Researcher: The target is a dinitrogenase iron-molybdenum cofactor biosynthesis domain-containing protein from Desulfosporosinus. Its site is formed mostly by helices and loops, with nonpolar side chains among charged ones.

The target sequence is: MVIAIASIGGEISPHFGHSDGCMIYSLANQELTVNEFVNNPLARIKQGLFRQNHGKDNCSCRFFAEFLLHEIQFDVLVTGHIGDAASQLLSRRGVEVIANTKGNISDYLREYISKKGLTCPAFALS

The starting design, a 75-residue minibinder, is: QHASAEEEERKREILKEMKEDKRMLKRFKRFYRSLAKSGDGDGEEKEELLEFMKEMLKELEKEYEELKKEFRQQQ

Modelled complex:
Amino acid sequence: MVIAIASIGGEISPHFGHSDGCMIYSLANQELTVNEFVNNPLARIKQGLFRQNHGKDNCSCRFFAEFLLHEIQFDVLVTGHIGDAASQLLSRRGVEVIANTKGNISDYLREYISKKGLTCPAFALS
Amino acid sequence: QHASAEEEERKREILKEMKEDKRMLKRFKRFYRSLAKSGDGDGEEKEELLEFMKEMLKELEKEYEELKKEFRQQQ
């Protein structure tokens, strides 16, 4: 099972389309490991001017959902806010969307591991 | 801590950013071409996304050109 967590500054991103990218985790044999980081191309753009020129914020969520699906195979997305169109797209492709989540990624993973009875490397707990 | 040491560090940072942007531009263009060539999907939704991606590409290329200009000025 592969879990993508939308990330900004070590925190779960409050908005999927405005994240720096996704941290990618594998869950195998009750062990959770860090695989990679998938960059969001939008994070390289000065978003203030770009947003002024584009009045529909849903395009950022839809873009990043399509980009992720193109770049990597994953089973679960954890994020803050995500637009309905992007969430439905991901769900149709078999991705479980865990939306409206917030806080530190390490704290979230520690809670997730505890509730599931999983094994975790000590550095992943903070 | 002379200006030459700081200039060399800045040049290495700019070059690293240029390489990262160039890789990002390559991936983005490949993804754009793949999506544009697809015969599937809703034409209006696909066209809206492609237009959004065209604008993203213009901004990414503009940023890359600014990095190139800054690098040349450090010569």

How do they meet?

Modeller: All structures and binding outcomes here are computed, reflecting how good the predicted interface looks without support from any experiment. The binder's M24, F28 and F31 on helix 1, and L49, F52, M53, M56 and L60 on helix 2, cover a patch that includes target P41, L42, I45, F63 and F67. Binder D21 and E45 form salt bridges with target R44 and R62, respectively.

Researcher: What does the substitution M24S in helix 1 do?

Modeller: Predicted binding is weaker. Methionine rests against target P41, while the serine candidate has no reliable modelled placement. Serine is probably too short and polar to cover the proline ring.

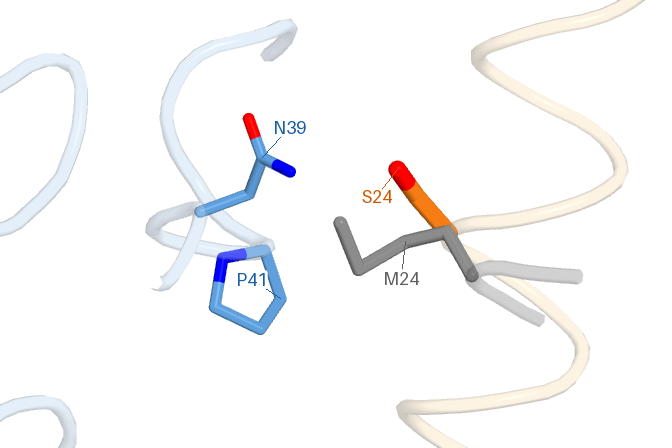
Binder M24S near target N39 and P41, with the old side chain gray, the new one orange and target residues blue. Throughout, dashed lines are the polar contacts of just the one model drawn; the text counts only contacts that most of the models share.

Researcher: And E55R, in helix 2?

Modeller: Computed binding goes down. The glutamate lies against target F50, but with arginine the binder cannot be placed with confidence, so it is unclear whether the reversed charge or the extra length is responsible.

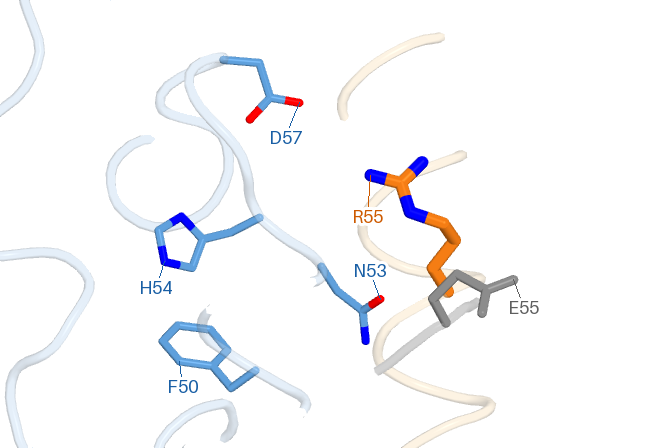
Binder E55R with target F50, N53, H54 and D57.

Researcher: What about E20A/M56T?

Modeller: This candidate is predicted to bind more weakly. E20 in helix 1 only grazes target R44, whereas M56 in helix 2 nestles among target P41, L42, I45, F50 and F63. The new contacts are uncertain. Losing methionine's nonpolar reach is a plausible cause, though neither substitution appears alone.

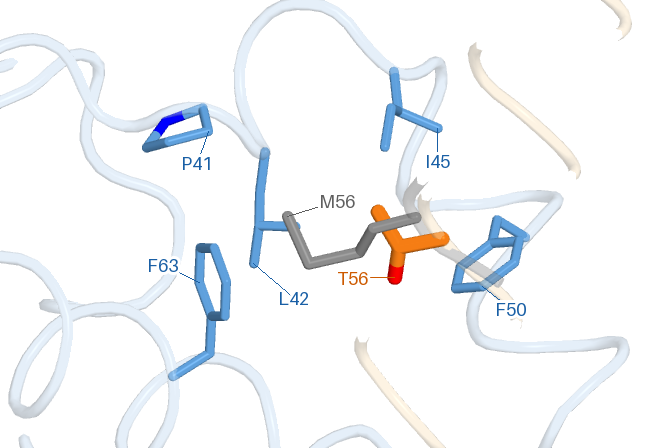
Binder M56T with target P41, L42, I45, F50 and F63.

Researcher: How does E48I/L49F fare?

Modeller: Predicted binding is far weaker, and the starting design remains the current lead. On helix 2, E48 has no lasting target contact, while L49 sits against target F63 and E66. No dependable arrangement emerges for the candidate. Phenylalanine may crowd the leucine's space, but its effect cannot be separated from the isoleucine's.

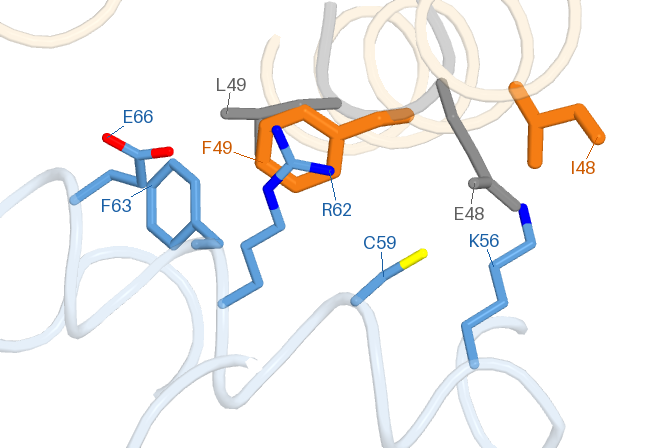
Binder E48I/L49F with target K56, C59, R62, F63 and E66.

Researcher: What happens with R27K/E63Q?

Modeller: Computed binding goes up, making this the current lead. In helix 1, R27 hardly reaches target E71, whereas lysine lies against it and forms a salt bridge. In helix 2, E63 only brushes target R44 and I45, whereas glutamine hydrogen-bonds to the backbone of target R44 and K46 and touches I45 and K46. Its amide can donate hydrogen bonds, which a carboxylate cannot. Either substitution or both could account for the gain, which comes despite binder F52 losing contact with target F50.

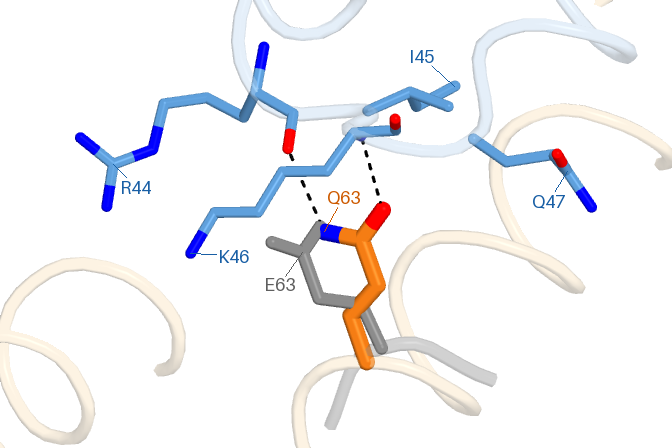
Binder E63Q with target R44, I45, K46 and Q47.

Researcher: And L60M on top of that?

Modeller: It is predicted to bind more tightly and is carried forward. Leucine at this helix 2 position touches target R44 and I45, and methionine keeps only I45. The flexible chain may fit more comfortably, but the contacts alone do not explain the gain.

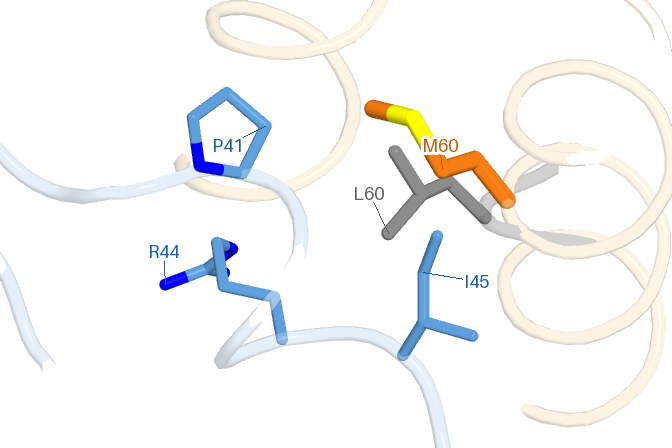
Binder L60M with target P41, R44 and I45.

Researcher: What does F28L do in helix 1?

Modeller: Predicted binding is about the same, so the current lead keeps F28. Leucine preserves the contacts with target P41 and F63 and adds F67, while binder E45 loses its salt bridge to target R62. An aromatic ring seems unnecessary here.

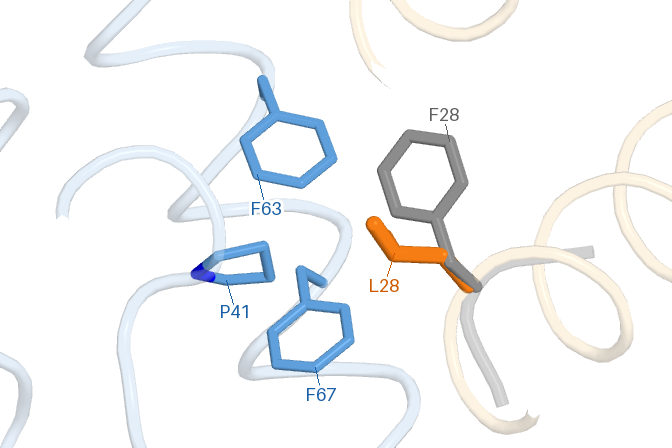
Binder F28L with target P41, F63 and F67.

Researcher: How about L49T/F52T, both in helix 2?

Modeller: Computed binding drops sharply. Binder L49 covers target R62, F63 and E66, and binder F52 covers target L42, C59, S60 and F63. With the threonines, no convincing bound position is found. These small, partly polar side chains probably leave too much of the patch uncovered, though the pair cannot show which matters more.

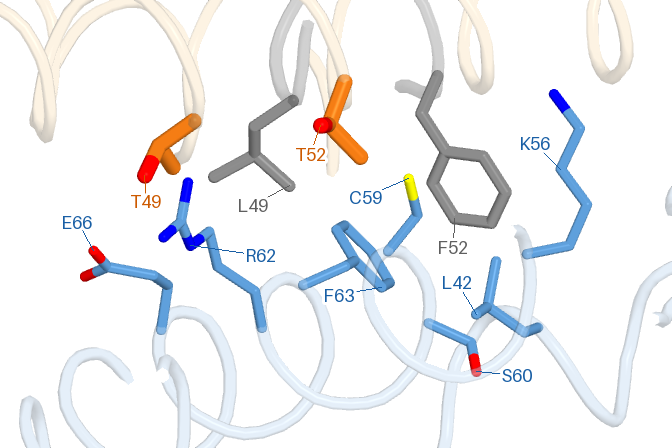
Binder L49T/F52T with target L42, C59, S60, R62, F63 and E66.

Researcher: What comes of E55D?

Modeller: Predicted binding is essentially unchanged, and E55 stays. In the current lead this glutamate has no persistent partner on the target. Aspartate touches and hydrogen-bonds to target H54, and binder F52 regains target F50, so added contacts need not bring a net benefit.

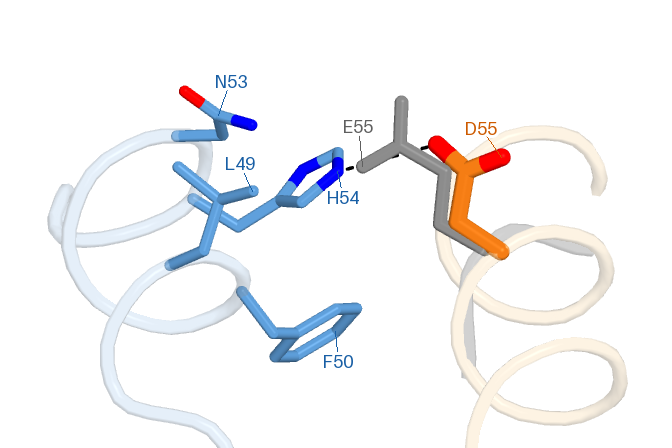
Binder E55D with target L49, F50, N53 and H54.

Researcher: And F31L, in helix 1?

Modeller: Predicted binding is stronger, and this becomes the current lead. Leucine meets the same target residues as phenylalanine: F63, E66, F67 and H70. Nearby, binder S34 gains a hydrogen bond to target H70, and binder L35 reaches target E66. Meanwhile, binder E45 loses its salt bridge to target R62, and binder M56 loses target P41 and F63. The smaller side chain may let this stretch of helix settle closer.

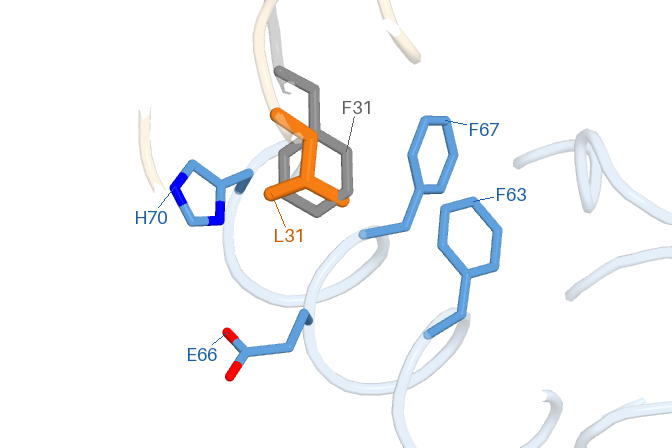
Binder F31L with target F63, E66, F67 and H70.

Researcher: What is the effect of F52V?

Modeller: The candidate is predicted to bind much more weakly. Phenylalanine spans target L42, H54, C59 and S60, while valine reaches only F50 and C59. Hydrogen bonds from binder S34 to target H70 and binder E45 to target R62 also disappear, although binder M56 regains target F63. Being nonpolar is apparently insufficient here without the ring's size and shape.

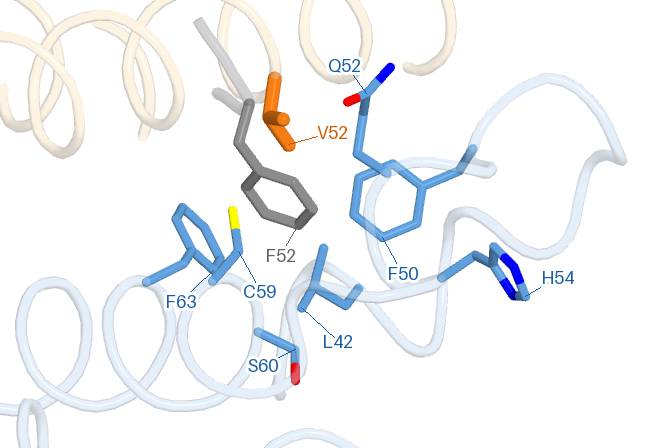
Binder F52V with target L42, F50, H54, C59, S60 and F63.

Researcher: What about E59A, in helix 2?

Modeller: Computed binding holds about level, so E59 stays. Alanine keeps glutamate's contact with target I45 and adds target L49 and F50. Other contacts shift both ways, with target P41, for example, gaining binder M56 and losing binder F28. The charge seems dispensable.

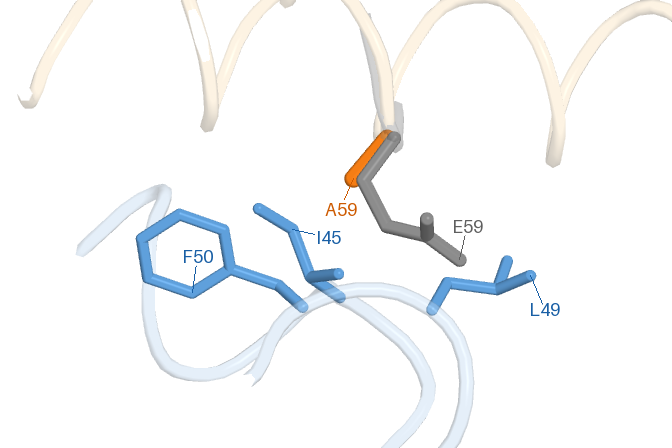
Binder E59A with target I45, L49 and F50.

Researcher: And the binder's L49T by itself?

Modeller: Predicted binding is weaker. Leucine lies against target R62 and F63, and threonine retains only R62. Binder L35 loses target E66, and binder E45 loses its backbone hydrogen bond with target R62, while binder F52 picks up target K56. Leucine's longer, wholly nonpolar side chain probably fills this space better.

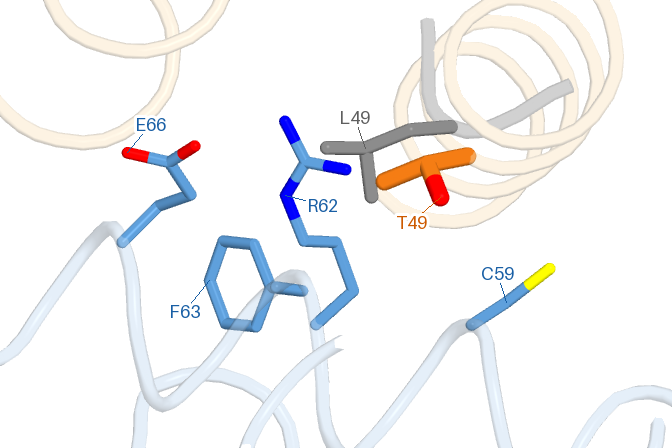
Binder L49T with target C59, R62, F63 and E66.

Researcher: How does K46N compare?

Modeller: There is no real change in computed binding, and the substitution is not kept. This helix 2 lysine only skims target R62, and asparagine makes no stable contact, which suggests a peripheral position.

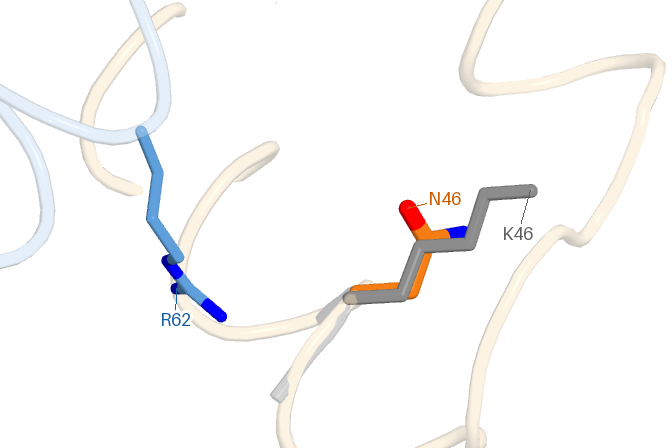
Binder K46N with target R62.

Researcher: What does R30S do in helix 1?

Modeller: It is predicted to bind about as tightly as the current lead, which keeps R30. Arginine scarcely touches target E71. Serine hydrogen-bonds to target H70, but binder S34 loses its own bond to that histidine, so the exchange may cancel out.

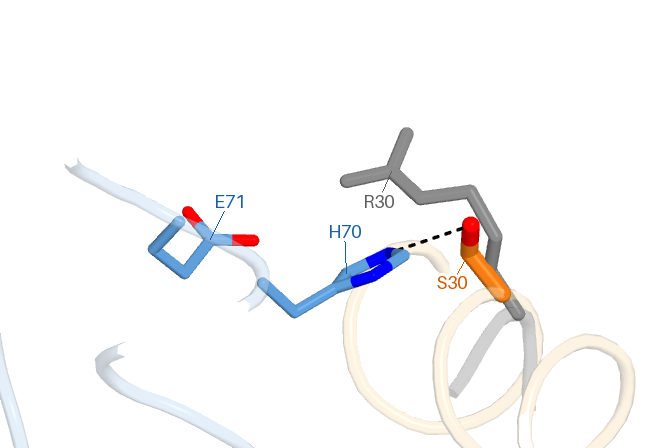
Binder R30S with target H70 and E71.

Researcher: And R30S/M53T?

Modeller: Computed binding goes down steeply. Binder S30 again replaces S34 as the partner of target H70. Since R30S alone is neutral, the loss points to M53T in helix 2, at least in this combination. Threonine still touches target F63, as methionine does, so the contacts do not explain the drop. Methionine may fill the space more completely or support the binder's own fold.

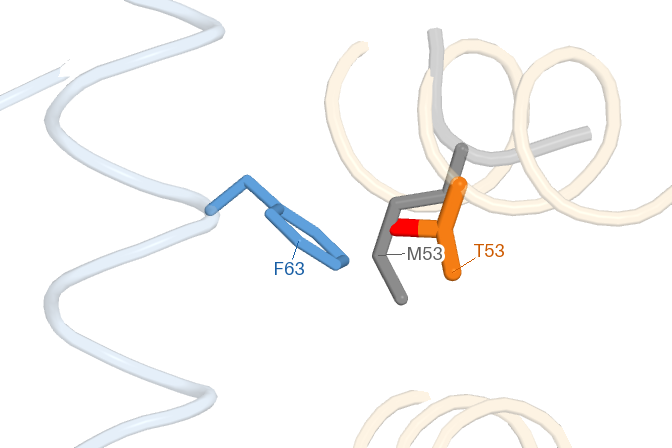
Binder M53T with target F63.

Researcher: What about R30S/L49T?

Modeller: This candidate is predicted to bind more weakly, as with L49T alone. The exchange at target H70 recurs, and binder E45 again loses its backbone hydrogen bond with target R62. Here threonine keeps leucine's contacts with both target R62 and F63, so losing F63 cannot be the whole explanation for its cost. A poorer local fit would suit both results.

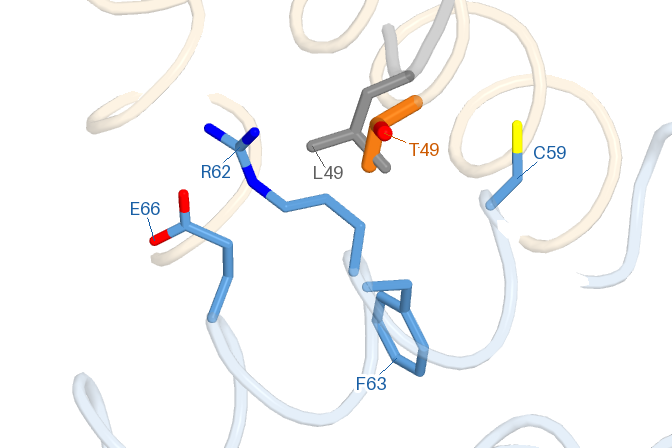
Binder L49T with target C59, R62, F63 and E66.

Researcher: Which design is best overall?

Modeller: The one carrying R27K/F31L/L60M/E63Q. It is predicted to bind far more tightly than the starting design, with a confidently modelled interface.

Its sequence is: QHASAEEEERKREILKEMKEDKRMLKKFKRLYRSLAKSGDGDGEEKEELLEFMKEMLKEMEKQYEELKKEFRQQQ

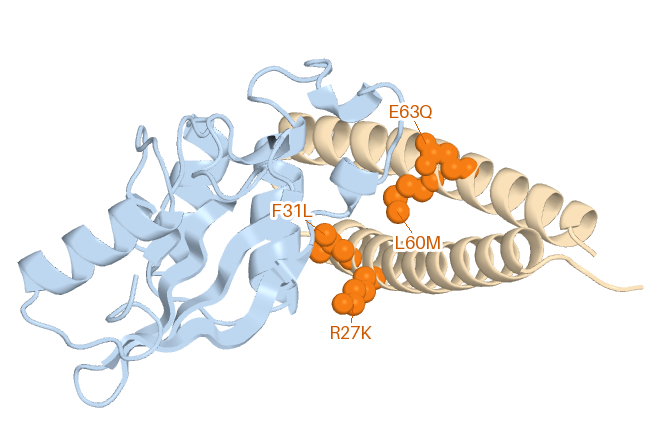
The whole final complex, with the target pale blue, the binder pale orange and side chains that differ from the start as orange spheres.

Researcher: So what does this target want from a binder?

Modeller: The predictions favor substantial nonpolar side chains over target P41, L42, I45, F63 and F67. On binder helix 2, that means a large aromatic at 52, leucine at 49, and methionine at 53, 60 and probably 56. On helix 1, they favor methionine at 24 and leucine over phenylalanine at 31, while 28 accepts either leucine or phenylalanine.

Around that core, the best design pairs binder E20 and D21 with target R44, binder K27 with target E71, binder S34 with target H70, and binder Q63 with the backbone of target R44 and K46. The benefit of binder K27 and Q63 is seen only jointly. Binder positions 30, 46 and 59 tolerate the substitutions tried, and 55 accepts aspartate but fares worse with arginine. Above all, the predictions argue against short or polar side chains at binder 24, 49, 52 and 53, even where they still touch the target.